Biochemist: The target is protease synthase and sporulation negative regulatory protein PAI 1: MAAERSPSQIGLRPARLDDASSLAALAIEVWVGTYLRLGVNAQFADYVFGELTPTRFRELLQMPSETFIVSQNLEGIDGFIRISDGPRPPNGPGSAVEIATLYVQPRHHGRGLGKALLQAGLHHCAELGRDAPWLTTNAQNSAAIAFYQDQGFVVTGQTHFRIGAEAYLNEVLTYWGGGR

The starting binder is a nanobody, numbered sequentially along its chain: EVQLVESGGGLVQAGGSLRLFCAASGFTFSDAGFAWLRQAPGKRREWVAYIDDDGDTTYADSVRDRFTISRDNAKNTVSLQMNSLKPEDTAIYFCAAFVPIGDDYGRRPRFRLHWGQGTQVTVSS

Predicted complex (target, then binder):
Amino acid sequence: MAAERSPSQIGLRPARLDDASSLAALAIEVWVGTYLRLGVNAQFADYVFGELTPTRFRELLQMPSETFIVSQNLEGIDGFIRISDGPRPPNGPGSAVEIATLYVQPRHHGRGLGKALLQAGLHHCAELGRDAPWLTTNAQNSAAIAFYQDQGFVVTGQTHFRIGAEAYLNEVLTYWGGGR
Amino acid sequence: EVQLVESGGGLVQAGGSLRLFCAASGFTFSDAGFAWLRQAPGKRREWVAYIDDDGDTTYADSVRDRFTISRDNAKNTVSLQMNSLKPEDTAIYFCAAFVPIGDDYGRRPRFRLHWGQGTQVTVSS
């Protein structure tokens, strides 16, 4: 079978309210592909169906504290970043602004989309006067940690991500600029 | 005009101590938070310690119990006491500040991140 070719890129744009279902579908694809690769447990499945919904994304898109930037190609949305203005880092230094989500469809990894979305998000945070945005990622996701470190983030603490009664260790990373 | 100037770096034997200073000017010192970061040759920048405007401190695991960050609001200085130094502590140490640039009407103060030029610490084995 011939390999599937990637669609032409259009670029980055602000999300619109009618993107809600596309954002939810993309979030499900990325989340499931990251955390449920070896099997699907009920707690993670309940999280997906309860949190990664068009209704939830529609609510977030209408909140003034939430900023979505999407990456678009000729077939649709292939990545997005969500910036949440207000949340303080759970520990350590950082601005009261979280990079709450940075997702790129797995098939489109390695094309610089994650970096482009992150750079647009960091620019937005700087315009808000939030020079040191923070994020969390699973402590075992060494690829994501390395990606953020290459972009000027530094590990500044740890916290937990809770699903039901379970807690998963996350690294807290804070942006310091300079990228070195 | 924000300025951060580090001092106190130098050469020290393993097991020894140094005290770094960061002199700050051009902003209201008592309203700012401060961090020390370091960068060894060929390595990524590493966060070392943070002190907020209330004096609450946090430390990277690699320096916990050996390093102490403190602030002197009267002298507009931040210091880093480094004890039990190891060769792996060799790096350029940078002071960084979260400098206030106003507020968004009282809820979430806005900050700009500023850096000093760095001071070299070399720990010989």

Where do they meet?

Structural biologist: The nanobody's framework and CDR loops gather around the target's Trp176 and Pro93, while CDR3 also runs along the target loop carrying Gly129, Arg130 and Asp131. Every effect we discuss is judged from a predicted complex, so structures and outcomes are computed rather than measured.

Biochemist: What does Gly106→Arg in the binder's CDR3 do to binding?

Structural biologist: It greatly strengthens predicted binding. Glycine makes no steady target contact, whereas arginine forms a salt bridge with the target's Asp85. Reaching that acid with a long, positive side chain probably explains the gain, even though binder Arg108 loses its packing against target Gly86. This design becomes the baseline, the best so far, on which we build.

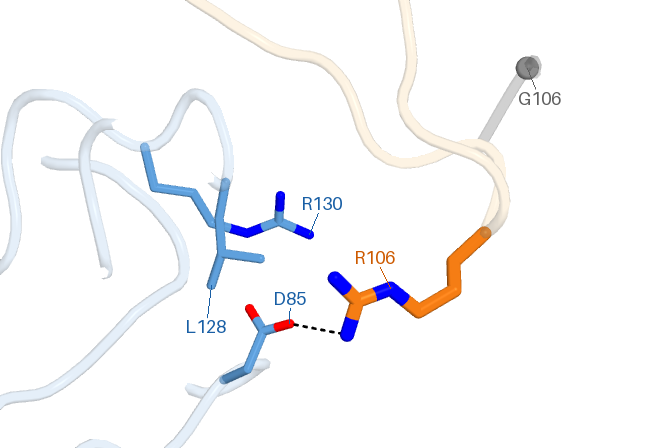
Gly106→Arg, with the old binder laid onto the new pose, the old residue gray, the new one orange, and target Asp85, Leu128 and Arg130 blue. Dashes in these pictures mark polar contacts in a single prediction; some don't hold up in repeat predictions, and the text doesn't count them.

Biochemist: If we introduce Tyr50→Arg, should we expect the binder to improve?

Structural biologist: No, expect a steep decline. Tyr50 in CDR2 rests against the target's Pro93, and with arginine the binder cannot be placed reliably. Aromatic rings pack well on proline, and a flexible, charged chain is probably a poor replacement. The baseline keeps tyrosine.

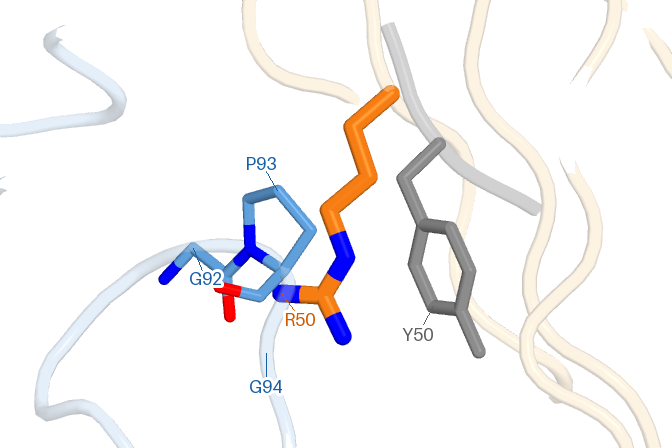
Tyr50→Arg beside target Gly92, Pro93 and Gly94.

Biochemist: Do Arg110→Leu and Phe111→Glu undermine what the baseline does well, or build on it?

Structural biologist: They build on it, with better predicted binding, and both carry forward. Leu110 lies against target Gly129 as arginine did. Glu111 keeps the backbone hydrogen bond to that glycine and adds a hydrogen bond to target Ser95. That polar contact, which a phenyl ring cannot offer, may help, though the two substitutions' effects cannot be separated.

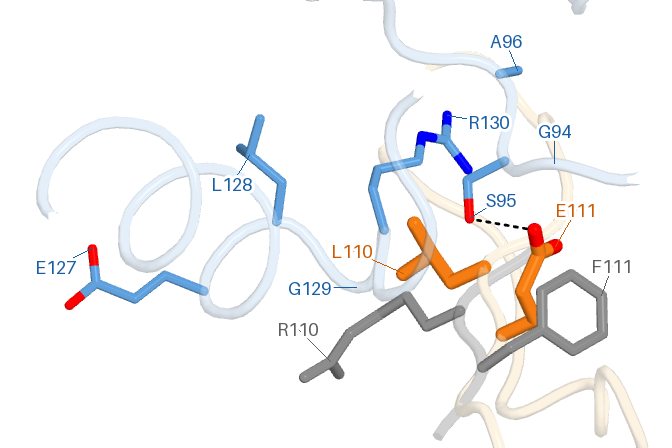
Arg110→Leu and Phe111→Glu near target Ser95, Gly129 and Arg130.

Biochemist: What do Glu111→Leu and Arg112→His do to binding?

Structural biologist: They sharply weaken predicted binding, so the baseline stands. Leu111 only grazes the target, losing the hydrogen bonds to its Ser95 and Gly129. His112 gives up arginine's salt bridge with target Asp131 and hydrogen bond to the target's Ala126 backbone, meeting target Arg180 instead. Histidine is shorter and mostly neutral, and its new contacts apparently do not compensate.

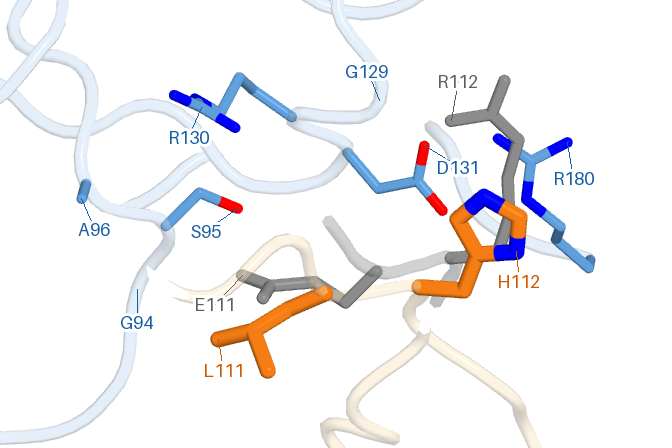
Glu111→Leu and Arg112→His with target Ser95, Gly129, Asp131 and Arg180.

Biochemist: Should we expect improvement from Arg112→Lys with Leu113→Met?

Structural biologist: No, expect a large decline, and neither is kept. In the baseline, Arg112 pairs with target Asp131, while Leu113 packs against that residue and target Trp176. The new design has no dependable pose. Charge and hydrophobicity are broadly preserved, which suggests that shape matters at one or both positions.

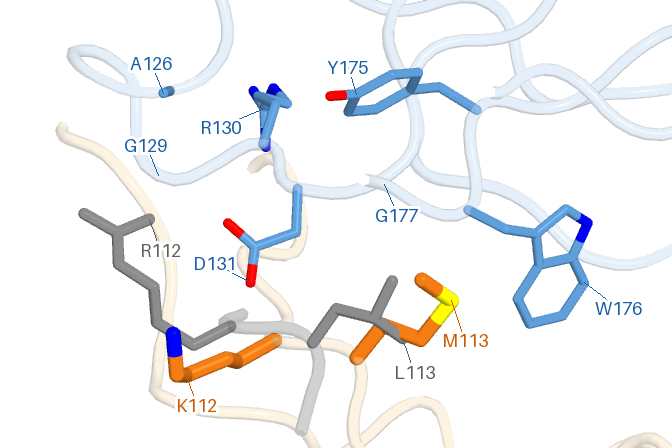
Arg112→Lys and Leu113→Met near target Ala126, Asp131 and Trp176.

Biochemist: Does Leu113→Gln alone build on the baseline or undermine it?

Structural biologist: It undermines it severely in the prediction, so leucine stays. Leu113 hydrogen-bonds through its backbone to target Asp131 and packs on both Asp131 and Trp176 of the target. With glutamine, no convincing arrangement emerges. Since glutamine has the same backbone, the likely problem is a polar amide where a hydrophobic side chain fits.

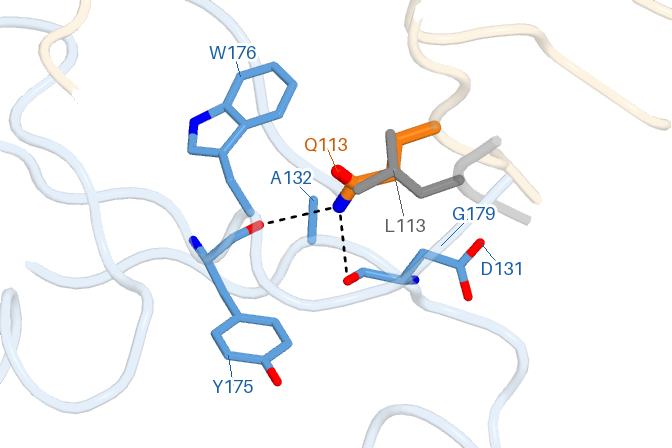
Leu113→Gln beside target Asp131, Ala132 and Trp176.

Biochemist: How do Asp103→Tyr and Arg108→Thr affect binding?

Structural biologist: They strengthen predicted binding, and both join the baseline. Position 103 has no steady target contact before or after. Arg108 only brushes target Asp85, Gly86 and Arg130, and Thr108 is similarly peripheral, by target Ala96 and Arg130. Binder Glu111 gains packing against target Ser95, but the contacts do not clearly explain the improvement.

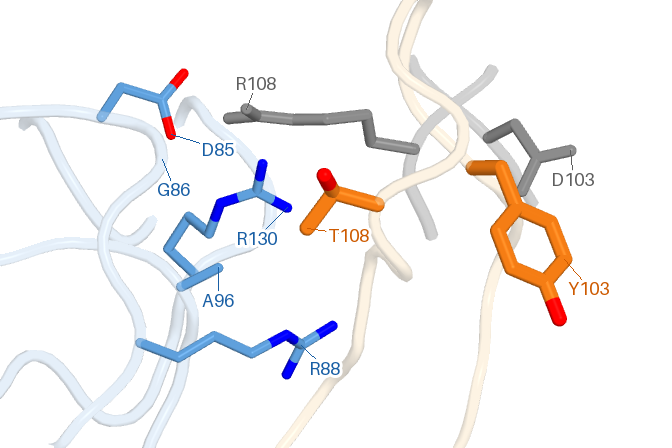
Asp103→Tyr and Arg108→Thr with target Asp85, Gly86, Ala96 and Arg130.

Biochemist: If we introduce Asp104→Tyr and Arg112→Ser, should the binder improve?

Structural biologist: No, expect it to fall far below the baseline. Tyr104 loses aspartate's salt bridge with target Arg130, and the short Ser112 loses arginine's bonds to target Asp131 and Ala126. Hydrogen bonds from binder Arg45, Arg106 and Glu111 disappear too. Removing both charged partners of this target loop plausibly loosens the wider interface.

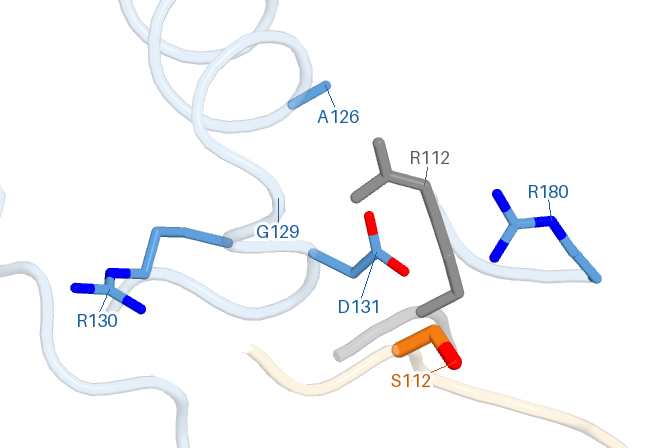
Arg112→Ser near target Ala126, Asp131 and Arg180.

Biochemist: Do Phe98→Tyr and Arg106→Lys undermine the baseline's strengths or add to them?

Structural biologist: They are predicted to undermine them badly, and both are dropped. Phe98 nestles among target Pro93, Gly94, Ala132 and Trp176, while Arg106 holds both the side chain and backbone of target Asp85. An added hydroxyl might crowd the first site, and lysine might not reproduce arginine's bonds, but the new pose is too uncertain to tell.

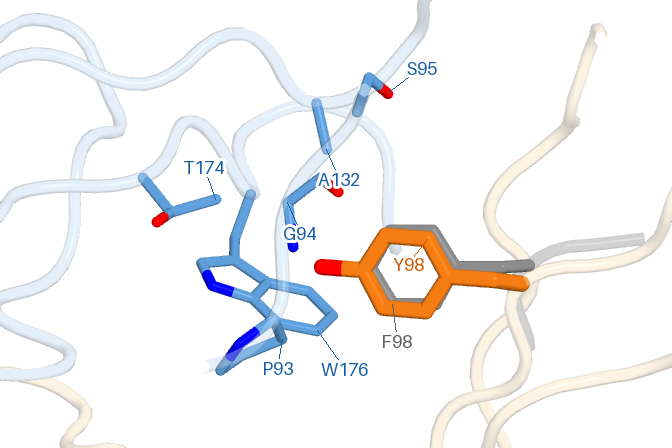
Phe98→Tyr among target Pro93, Gly94, Ala132 and Trp176.

Biochemist: What happens to binding with Tyr50→Val and Arg106→Pro?

Structural biologist: It is predicted to weaken greatly, leaving the baseline unchanged. No trustworthy pose emerges. Valine lacks the ring that covers target Pro93, while proline cannot form a salt bridge with target Asp85 and also constrains the backbone. Either could be responsible.

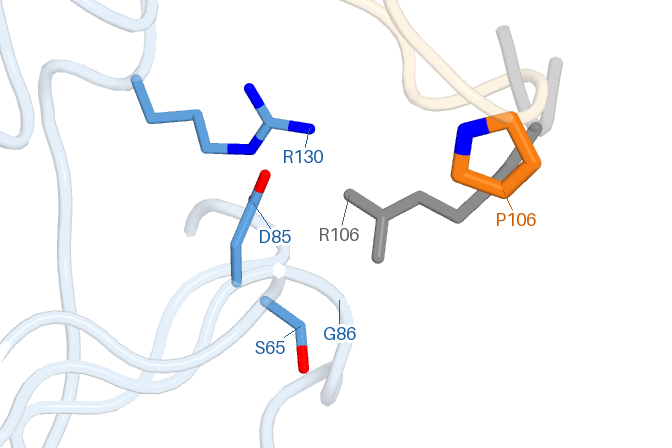
Arg106→Pro near target Ser65, Asp85, Gly86 and Arg130.

Biochemist: Should Ala96→Val and Phe98→Leu in the binder bring an improvement?

Structural biologist: No, expect a decline, so neither carries forward. Val96 still touches target Trp176, as alanine does. Leu98, however, merely skims target Ser95 and Ala132, giving up phenylalanine's broad packing, and binder Glu111 stops packing on that serine. Hydrophobicity alone may be insufficient at 98 without the flat ring, although valine could share the blame.

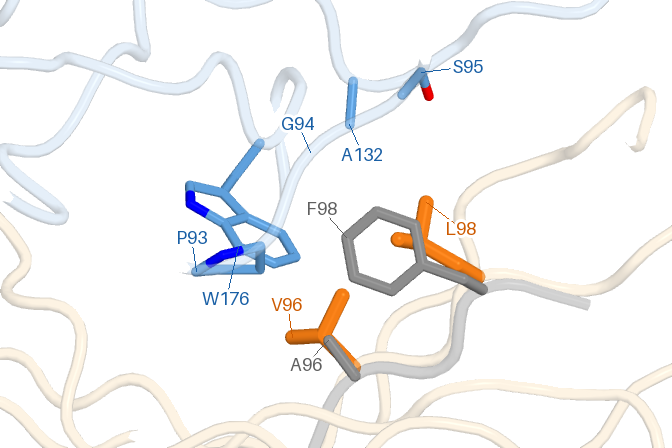
Binder Ala96→Val and Phe98→Leu with target Pro93, Ser95, Ala132 and Trp176.

Biochemist: Do Asp104→Trp and Thr108→Gln build on the baseline or undercut it?

Structural biologist: They undercut it, with weaker predicted binding, and are set aside. Gln108 gains a hydrogen bond to target Arg88 and packs on target Ala96. But Trp104 loses the salt bridge with target Arg130, and binder Arg106 and Glu111 lose hydrogen bonds to target Asp85 and Ser95, respectively. Those losses seem to outweigh the gains.

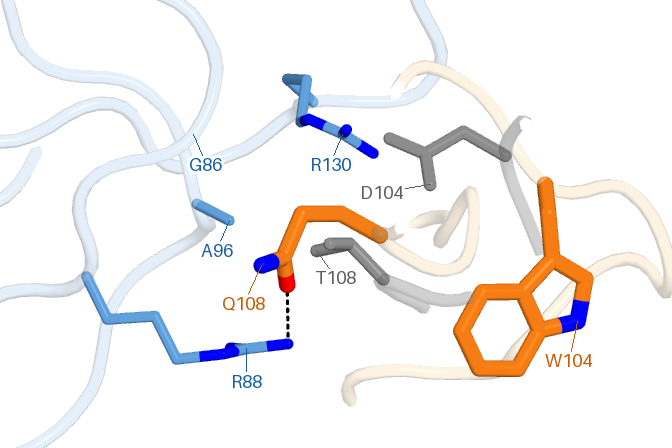
Asp104→Trp and Thr108→Gln near target Arg88, Ala96 and Arg130.

Biochemist: What does pairing Phe98→Tyr with Asp104→Thr do?

Structural biologist: It makes predicted binding much weaker than the baseline's, with no reliable pose to inspect. Threonine lacks the charge that pairs with target Arg130, and tyrosine adds a hydroxyl to the ring beside target Trp176. Both designs containing Tyr98 fare poorly, which casts suspicion on it, but neither isolates it.

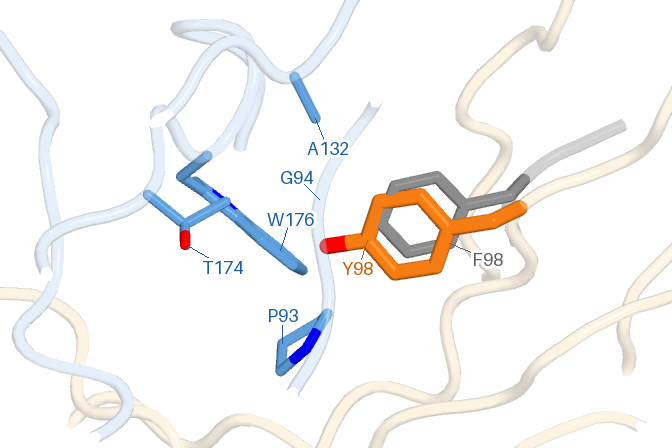
Phe98→Tyr beside target Pro93, Ala132, Thr174 and Trp176.

Biochemist: With Ala35→Trp and Thr108→Glu, should we expect a better binder?

Structural biologist: No, expect a much poorer one, so the baseline holds. Ala35 in CDR1 sits against target Trp176, where a bulky tryptophan may not fit. Glutamate adds negative charge where threonine hardly touches the target. Crowding or repulsion from target Asp85 is plausible, but the prediction settles on no clear pose.

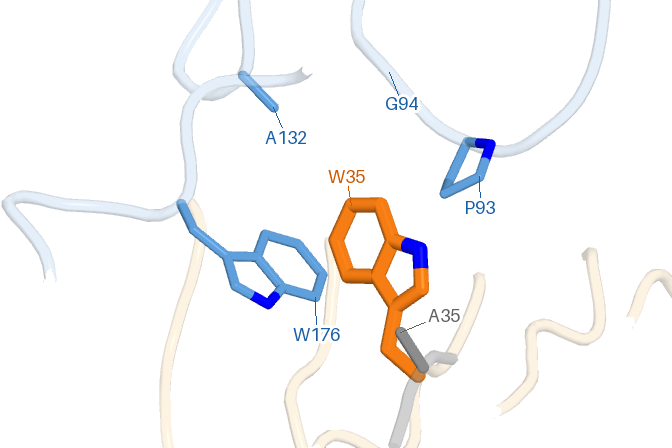
Ala35→Trp with target Pro93, Gly94, Ala132 and Trp176.

Biochemist: Do Tyr50→Asp and Arg106→His undermine the baseline or advance it?

Structural biologist: They undermine it heavily in the prediction, and neither stays. The binder's placement becomes uncertain. Aspartate offers no aromatic face to target Pro93, and histidine has neither arginine's reach nor its dependable charge for target Asp85, so both contacts probably suffer.

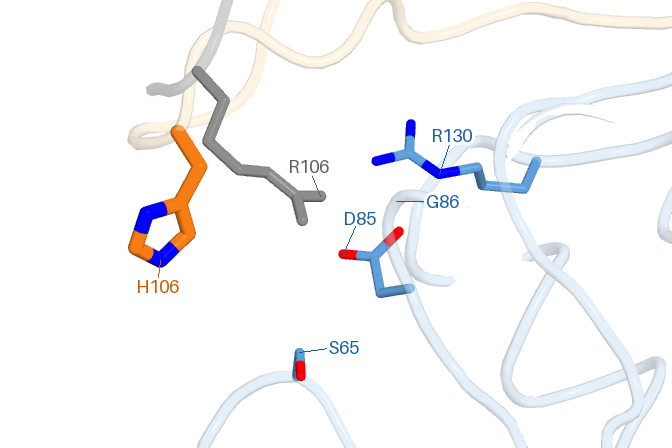
Arg106→His near target Ser65, Asp85, Gly86 and Arg130.

Biochemist: What do Tyr105→Arg and Thr108→Arg do to binding?

Structural biologist: Nothing notable; predicted binding holds steady, and the baseline is retained. Position 105 has no steady target contact either way. Arg108 turns a glancing contact into a salt bridge with target Asp85, but binder Arg106 loses its hydrogen bond to that residue's backbone, and binder Asp104 loses its bridge to target Arg130. The changes may simply cancel.

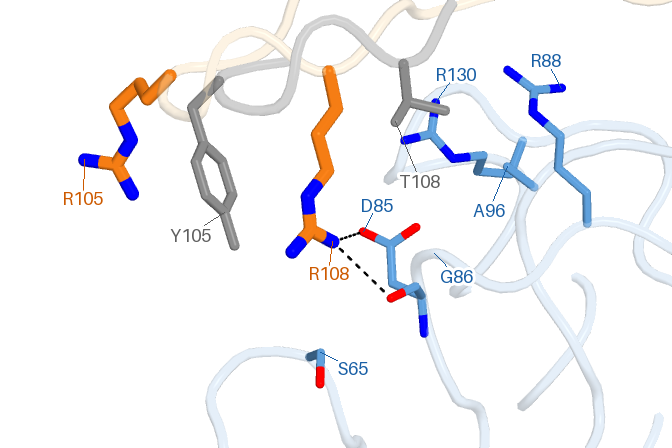
Tyr105→Arg and Thr108→Arg with target Asp85, Arg88 and Arg130.

Biochemist: If we introduce Glu111→Ser and Arg112→Tyr, is improvement expected?

Structural biologist: No, expect a large drop from the baseline. Ser111 keeps the backbone bond to target Gly129 but loses target Ser95. Tyr112 leaves target Ala126 and Asp131 to lie against target Arg180, and binder Arg45 and Trp115 lose their original hydrogen bonds. New bonds form toward the target's C-terminus, apparently a poor exchange.

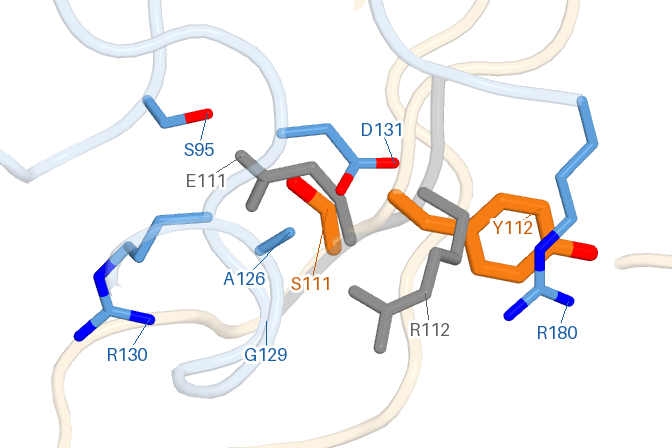
Glu111→Ser and Arg112→Tyr near target Ser95, Gly129, Asp131 and Arg180.

Biochemist: Which design comes out best overall?

Structural biologist: The one carrying Asp103→Tyr, Gly106→Arg, Arg108→Thr, Arg110→Leu and Phe111→Glu. Its interface is confidently modelled, and it is predicted to bind far better than the start. Its sequence is: EVQLVESGGGLVQAGGSLRLFCAASGFTFSDAGFAWLRQAPGKRREWVAYIDDDGDTTYADSVRDRFTISRDNAKNTVSLQMNSLKPEDTAIYFCAAFVPIGYDYRRTPLERLHWGQGTQVTVSS

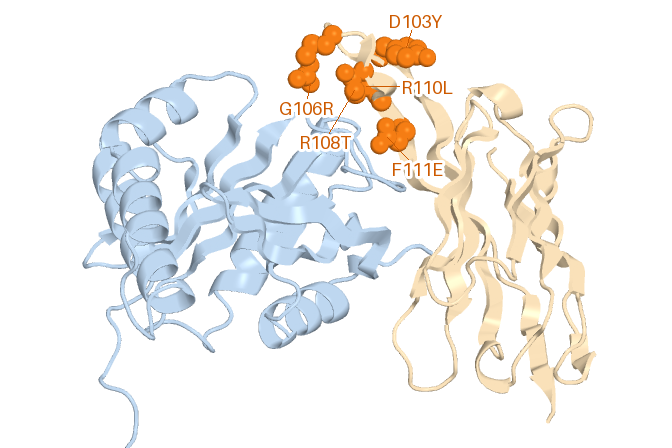
The final complex, with the target pale blue, the binder pale orange and side chains that differ from the start as orange spheres.

Biochemist: So what does this target want from a binder?

Structural biologist: The predictions favor close hydrophobic packing around the target's Trp176 and Pro93: aromatic Tyr50 and Phe98, small Ala35 and nonpolar Leu113, supported by framework Leu37, Trp47 and Trp115. Around that core, they favor matched polar partners: Arg106 for target Asp85, Arg112 for target Asp131 and Glu111 for target Ser95. Binder Asp104 also appears worth keeping, though its bridge to target Arg130 may be tradable.

Single substitutions support Tyr50, Arg106 and Leu113 directly, while the other preferences rest on paired changes or modelled contacts alone. Binder positions 105 and 108 look more permissive. The predictions argue against putting polar groups or extra bulk into the core, removing its aromatic rings, or replacing Arg106 or Arg112, even with lysine.